Binding an acidic strand and loop on an SRPBCC family protein

A surface rich in glutamate is difficult to bind, because its carboxylates are well solvated and a binder that covers them must replace the water with hydrogen bonds or opposite charges. An antibody Fv faces this problem on an SRPBCC family protein from Erysipelothrix. All structures and binding outcomes here are computed, and none is measured.

Target sequence: MIKETIYIEKPIEEVWNFIELEFAKVFKTSPSKLLGKTIEAETMNFTGKVIAIRQEVTIQEKPHRLIIQSESGRDLVETEYILETDEAGTGTYLTASESGKGKKSTLRSLNYSLMSLPILRSSAKKKVRARIEGIKMLVEGEAE

Starting Fv: VH: QVQLQESGPGLVKPSQTLSLTCSFSGFSLSEYRYRLGWIRQPSGKGLEWLAYISSKGKEFYNPSLKSRLTISKDTSKNQVSLKITSVTAADTAVYFCARDRNGVLEYWGQGTLVTVSS VL: DIQMTQSTSSLSASVGDRVTITCRASQRISNRLAWYQQKPGKAVKLLIYYASTLQSGVPSRFSGSGSGTDYTLTISSLQQEDFATYFCQQNHGGSFTFGQGTKLEIK

Modelled complex:
Amino acid sequence: MIKETIYIEKPIEEVWNFIELEFAKVFKTSPSKLLGKTIEAETMNFTGKVIAIRQEVTIQEKPHRLIIQSESGRDLVETEYILETDEAGTGTYLTASESGKGKKSTLRSLNYSLMSLPILRSSAKKKVRARIEGIKMLVEGEAE
Amino acid sequence: QVQLQESGPGLVKPSQTLSLTCSFSGFSLSEYRYRLGWIRQPSGKGLEWLAYISSKGKEFYNPSLKSRLTISKDTSKNQVSLKITSVTAADTAVYFCARDRNGVLEYWGQGTLVTVSS
Amino acid sequence: DIQMTQSTSSLSASVGDRVTITCRASQRISNRLAWYQQKPGKAVKLLIYYASTLQSGVPSRFSGSGSGTDYTLTISSLQQEDFATYFCQQNHGGSFTFGQGTKLEIK
Repeated sequence: MIKETIYIEKPIEEVWNFIELEFAKVFKTSPSKLLGKTIEAETMNFTGKVIAIRQEVTIQEKPHRLIIQSESGRDLVETEYILETDEAGTGTYLTASESGKGKKSTLRSLNYSLMSLPILRSSAKKKVRARIEGIKMLVEGEAE
Repeated sequence: QVQLQESGPGLVKPSQTLSLTCSFSGFSLSEYRYRLGWIRQPSGKGLEWLAYISSKGKEFYNPSLKSRLTISKDTSKNQVSLKITSVTAADTAVYFCARDRNGVLEYWGQGTLVTVSS
Repeated sequence: DIQMTQSTSSLSASVGDRVTITCRASQRISNRLAWYQQKPGKAVKLLIYYASTLQSGVPSRFSGSGSGTDYTLTISSLQQEDFATYFCQQNHGGSFTFGQGTKLEIK
């Protein structure tokens, strides 16, 4: 499991609305129809090859939790966004995590064990970190 | 699978210190930004929040009771404790612990009755 | 402190009725409001958080609405197991305060 947390200087409502709207755009739907929606997409595997994936929004618990499930062949990856308000209620802790599960075999578990290697885990951790840093930048008001 | 269990003395004499313990299982305080809180309910009355403690040990107290309250945690035992000093009959209540996330009390224990009586 | 007022202390209703319980905050709370169900001898149960989000495992006949200072809990078709006391709770600003509760009695 890869997990990264960042602090965003905006109320949880604004951070949630931004994330939800961005995923609604990705899934070509509205925020109210996002739960259960599926799309076909492409991503790059660890070897640098472009592969097809199916994505589904499986959890949408406003304003705290959004889970996207990505499926490619026998691999299943869950991406979870958790939003937690700070003590004053004026800022947000955003945690993005990714965990992989093989649908059936030990070979799928081995593939995700390679993701746990320090070098590979570091690269995946940097990608997750960059994603939430990008969300912070856009939500805090300097969208390009 | 989330479980919270309060334990306390049942009966406490006035002027003594009331000590309560919440034992929890099925989660770790270090996951997310969970907090554990204490709420009480005098017989036939409403709910009163007392305190919560964060996974990082930050303590928050009801201002009207702060001078009498101490909350602490023992992460190795999965326990959170509350002490209330100088108790009176007004402290007679059912005491609940609850897991807080984002100011929402997602899971509650069944509560433990504490009676303050001479 | 933000005061939470449940103007109705008790309600009587029949199985199948639509029931609405109200809660008012002394100031705006940005939808940071939860509803709880309390039955004698049982742990308190979270029903609704963030004014309108249904907690996992709670029947869909429960719903929450409102904004600003005024919030409601609705039970769309009352069941025998729904008689209980219902509390609202605000979590705006770091201190928790509760409404005094509304006892729902089945006729």

Numbering is sequential along each chain, and binder residues are marked VH or VL. At the start, VH R101 forms a salt bridge with target E84, while VH R33 lies against target E84 and Y93. VH N102 hydrogen bonds to target H64 and the T85 backbone, and VL R32 pairs with target E13. Each design is made from, and compared with, the best so far, called the template.

Per the model, VL G94A probably impairs recognition of the target. The glycine makes no stable contact, and the variant cannot be placed reliably, so contacts do not explain the loss. CDR-L3 may need glycine's backbone freedom.

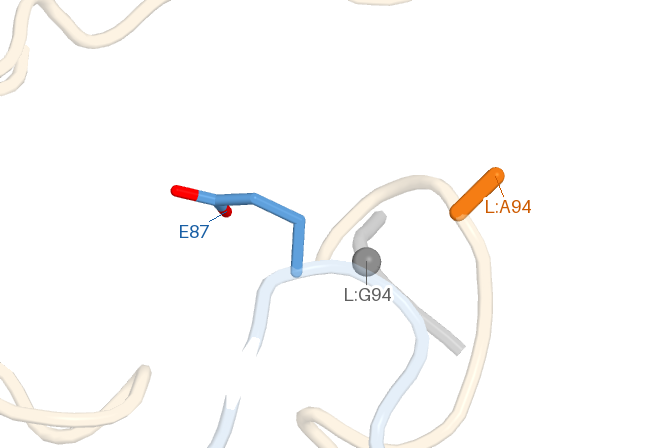
VL G94A, overlaid on the template pose near target E87, with the old residue gray, the new one orange and the target blue. Each close-up shows one of several predicted models, with close polar atoms joined by dashes; the text follows the consensus of the predictions, so the two can differ.

In the presence of VH R33V, VL R32E and VL T53Y, predicted binding appears greatly diminished, and no reliable pose emerges. On the template's geometry, VL E32 would face a like charge at target E13, valine would shorten the reach toward target E84 and Y93, and tyrosine might crowd target K62. Any of these could contribute.

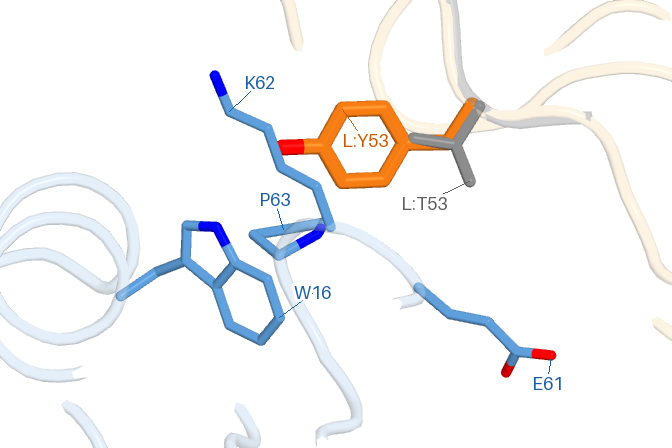
VL T53Y, overlaid on the template pose beside target E61, K62 and P63.

The computed effect of VH R101Y on binding is positive. The salt bridge to target E84 gives way to a tyrosine that both hydrogen bonds to the glutamate and rests against it. The ring plausibly buries more surface while still offering a polar partner. This design becomes the template.

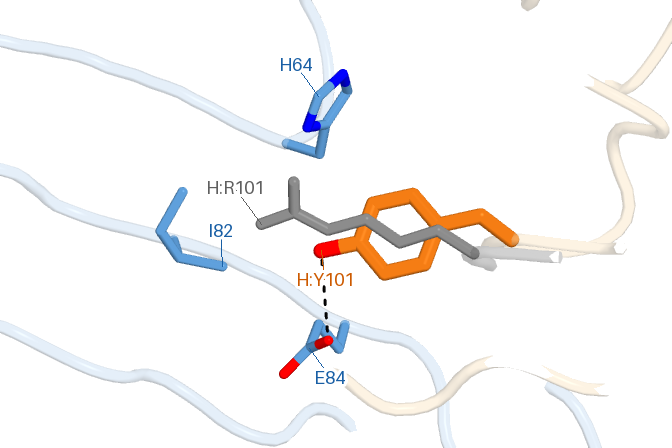
VH R101Y with target H64, I82 and E84.

Per the model, VH G103M with VH V104N probably enhances recognition. Methionine lies against target T85, where glycine has no lasting contact, while VH 104 stays off the target with either residue. Added packing is a reasonable explanation, though neither change is tested alone. Both enter the template.

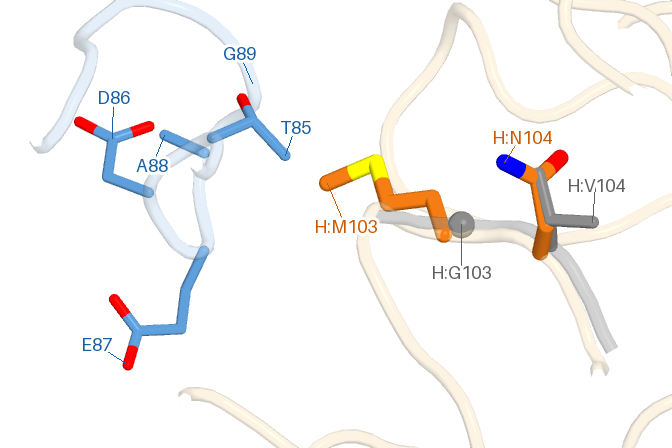
VH G103M and V104N beside target T85 through G89.

With VH E31T and VL T53N present, modelled binding appears sharply diminished. VH 31 has no stable contact before or after. VL N53 retains threonine's hydrogen bond to the target K62 backbone but loses its packing against E61, and VL Y49 loses a hydrogen bond to target H64. These modest shifts do not fully account for so large a drop.

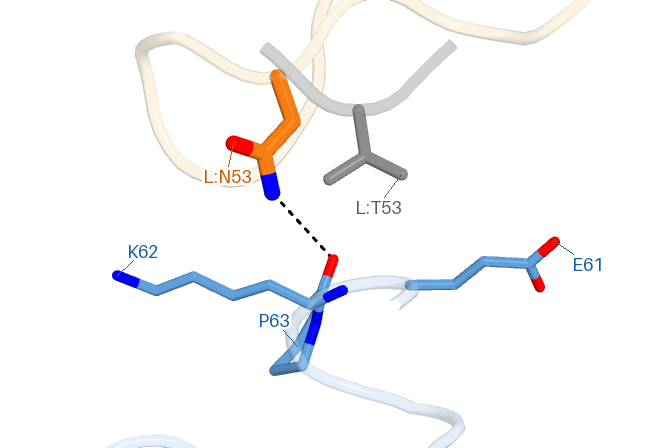
VL T53N with target E61, K62 and P63.

The predicted effect of VH Y32R and VH N102P is negative. A tyrosine that only grazes target E84 becomes an arginine near the like charge of target K3. Proline touches target H64 but cannot donate the hydrogen bonds that the template's asparagine makes to the target L83 and T85 backbone. Either penalty may matter.

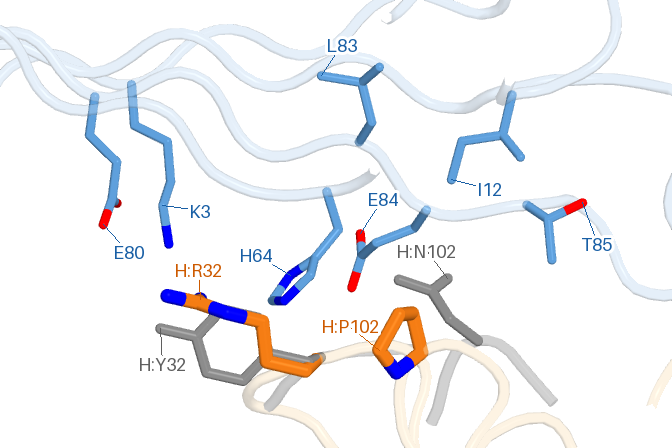
VH Y32R and N102P with target K3, H64, L83, E84 and T85.

Per the model, VH Y101R with VL S30N probably impairs recognition. The restored arginine leans on target H64 instead of engaging E84, and VL 30 loses its faint contact with target E13. VH Y32 and N102 gain contacts, but VL Y49 and T53 lose hydrogen bonds. The result fits the earlier preference for tyrosine.

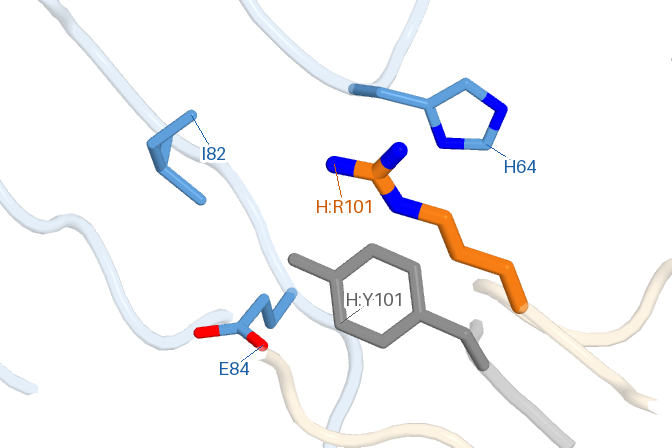
VH Y101R with target H64, I82 and E84.

In the presence of VH Y32G, VH Y101R and VL S30G, predicted binding appears diminished. Both glycines replace marginal contacts. VH R101 and R33 now form salt bridges with target E84, yet VH N102 loses its bond to the target L83 backbone and VH M103 leaves target T85. More charge pairing evidently does not guarantee a better design.

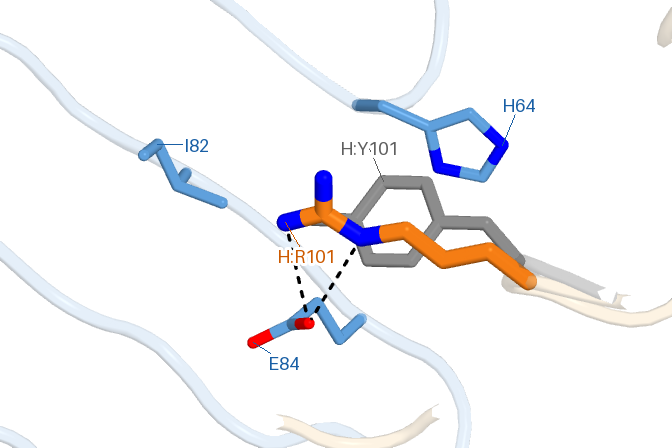
VH Y101R near target H64, I82 and E84.

The modelled effect of VH R33I, F60H and M103Q is strongly negative, and the Fv finds no dependable placement. In the template, these side chains cover target E84 and Y93, E87, and T85, respectively. Disturbing all three may undo the packing along this stretch.

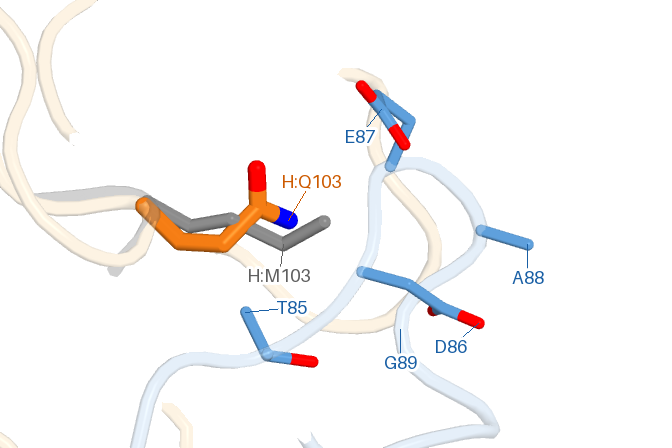
VH M103Q, overlaid on the template pose beside target T85 through G89.

Per the model, VH R33Y, Y101N and M103D together probably impair recognition severely. The pose is too uncertain to give new contacts. Two partners of target E84 are replaced, however, and aspartate would bring negative charge toward target D86 and E87, a likely source of repulsion.

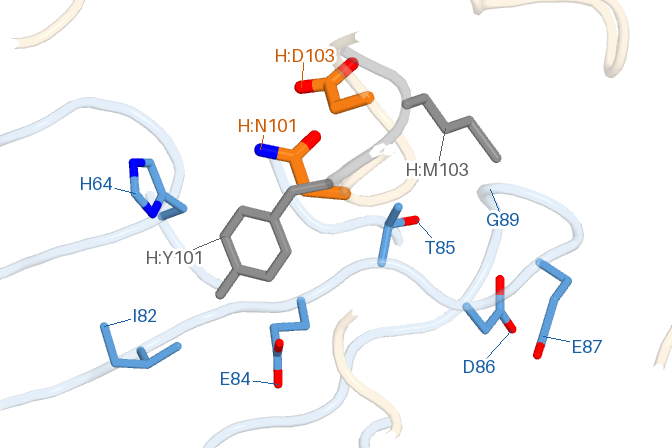
VH M103D and Y101N, overlaid on the template pose near target E84 through E87.

With VH M103Q, VL T53N and VL S95T present, computed binding appears diminished. Glutamine preserves the contact with target T85 and adds hydrogen bonds to the D86 and E87 backbone, while VL 95 remains off the target. However, VL N53 only brushes target K62 and P63, and VL Y49 and Y50 lose interactions with target H64 and K62. The VL losses may outweigh the gains.

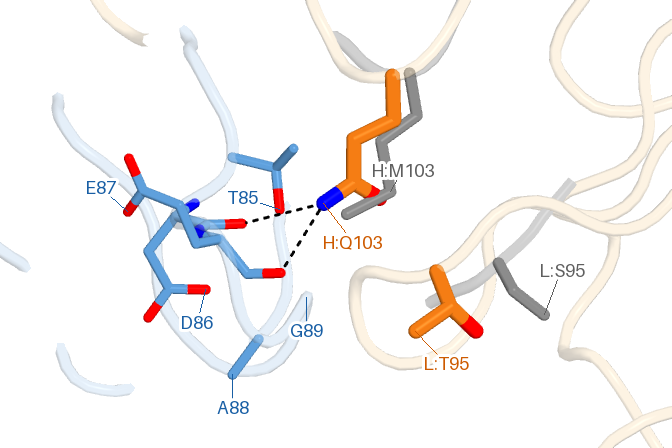
VH M103Q and VL S95T with target T85 through G89.

The predicted effect of VH E31K, VH Y32G and VL T53N is positive. Neither new VH residue holds a contact, and VL N53 keeps the bond to the target K62 backbone without threonine's packing. Elsewhere, VH R33 exchanges its backbone hydrogen bond to target E84 for a salt bridge, and VH R35 and S54 gain contacts with target E87, although those from VH N102 to target L83 and VH M103 to target T85 are lost. Lysine may suit the acidic surface at long range, and glycine may let CDR-H1 resettle. VH Y32G and VL T53N also occur in poorer designs, so the credit belongs to the combination, which becomes the template.

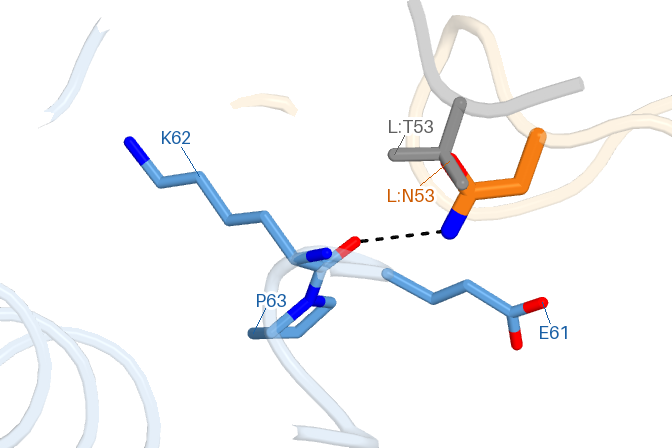
VL T53N beside target E61, K62 and P63.

Per the model, VH S55E with VH K56A probably weakens recognition greatly, leaving no trustworthy pose. Alanine removes a lysine that lies along target E87 and hydrogen bonds to target Y93. Glutamate replaces a serine at the edge of target E87 and would probably repel it.

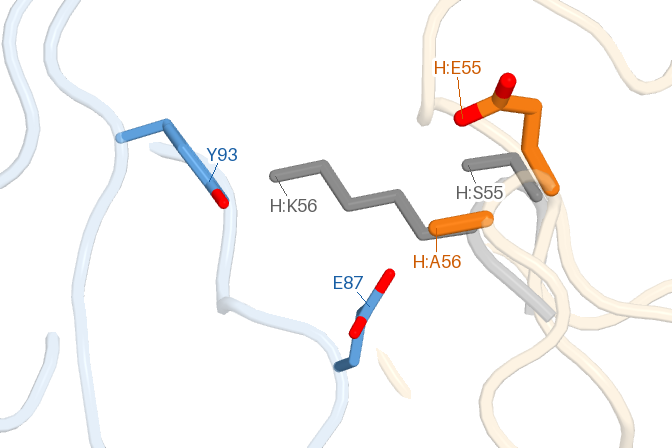
VH S55E and K56A, overlaid on the template pose near target E87 and Y93.

In the presence of VH S55K, VH K58H and VL R32Q, predicted binding appears much diminished, and the pose is again unresolved. The original VH residues only skim target E87, whereas VL R32 makes a salt bridge to target E13 and a hydrogen bond to the G89 backbone. Losing this arginine is a plausible cause, though it is not isolated.

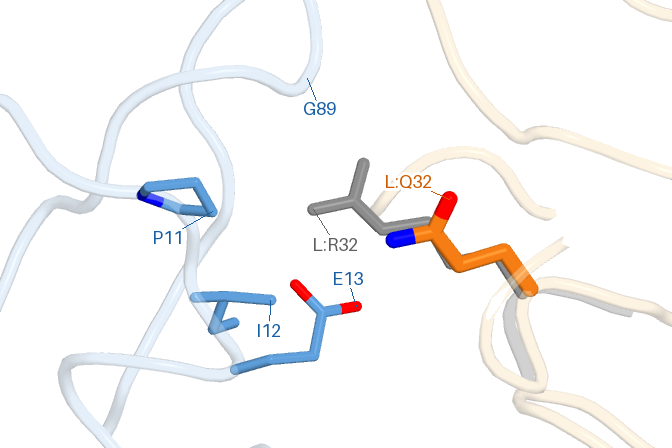
VL R32Q, overlaid on the template pose near target P11, I12, E13 and G89.

The computed effect of VH S54T with VL S30N is negative. Threonine reproduces serine's hydrogen bond and packing at target E87, but asparagine loosens the contact with target E13. VH Y52 gains a bond to the target E87 backbone as VH F60 leaves target A88. One or both positions may fit the smaller serine better.

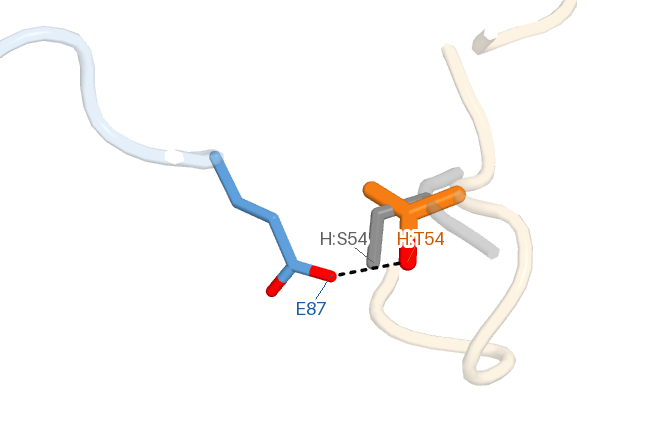
VH S54T with target E87.

Per the model, VH S55N with VL N53D probably impairs recognition severely, and no reliable complex results. The serine barely reaches target E87, while the asparagine bonds to the target K62 backbone. Aspartate lacks a side-chain donor and would sit near target E61, which may explain part of the loss.

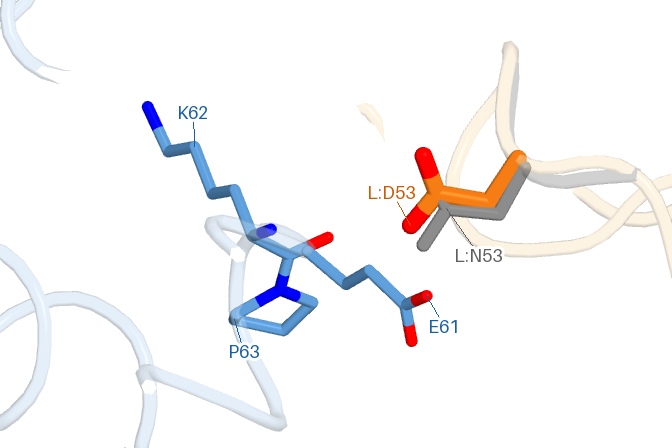
VL N53D, overlaid on the template pose beside target E61, K62 and P63.

The best design overall carries VH E31K, Y32G, R101Y, G103M and V104N with VL T53N. It is predicted to bind far better than the starting Fv, and its interface is modelled with moderate confidence.

Final Fv: VH: QVQLQESGPGLVKPSQTLSLTCSFSGFSLSKGRYRLGWIRQPSGKGLEWLAYISSKGKEFYNPSLKSRLTISKDTSKNQVSLKITSVTAADTAVYFCARDYNMNLEYWGQGTLVTVSS VL: DIQMTQSTSSLSASVGDRVTITCRASQRISNRLAWYQQKPGKAVKLLIYYASNLQSGVPSRFSGSGSGTDYTLTISSLQQEDFATYFCQQNHGGSFTFGQGTKLEIK

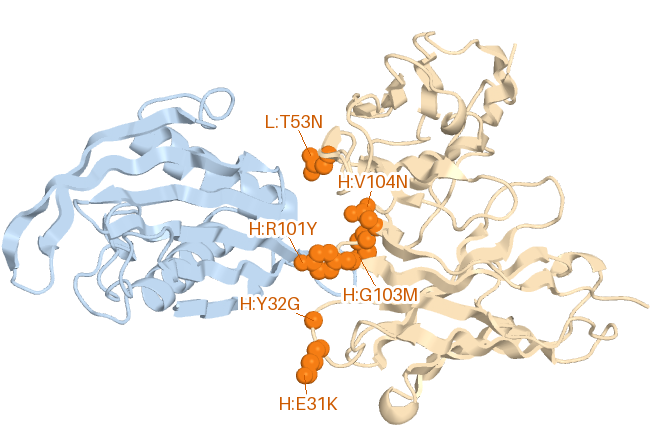
The final complex, with the target pale blue, the binder pale orange and side chains that differ from the start as orange spheres.

The predictions favor surrounding each of three target glutamates with both packing and polar partners. Target E84 takes arginine at VH 33 and tyrosine at VH 101, the latter being the only gain traced to a single change. Target E87 takes VH R35, S54, K56 and F60, and target E13 takes VL S30, R32 and Y50. Asparagines at VH 102 and VL 53 supply hydrogen bonds to the target backbone, and methionine at VH 103 adds nonpolar contact, in the final design with target A88.

The predictions also favor glycine at VL 94, and lysine and glycine at VH 31 and 32 in combination with VL N53. Although the evidence comes from grouped changes, they argue against replacing VH R33 or VL R32, putting proline at VH 102, or introducing acidic side chains at VH 55, VH 103, VL 32 or VL 53.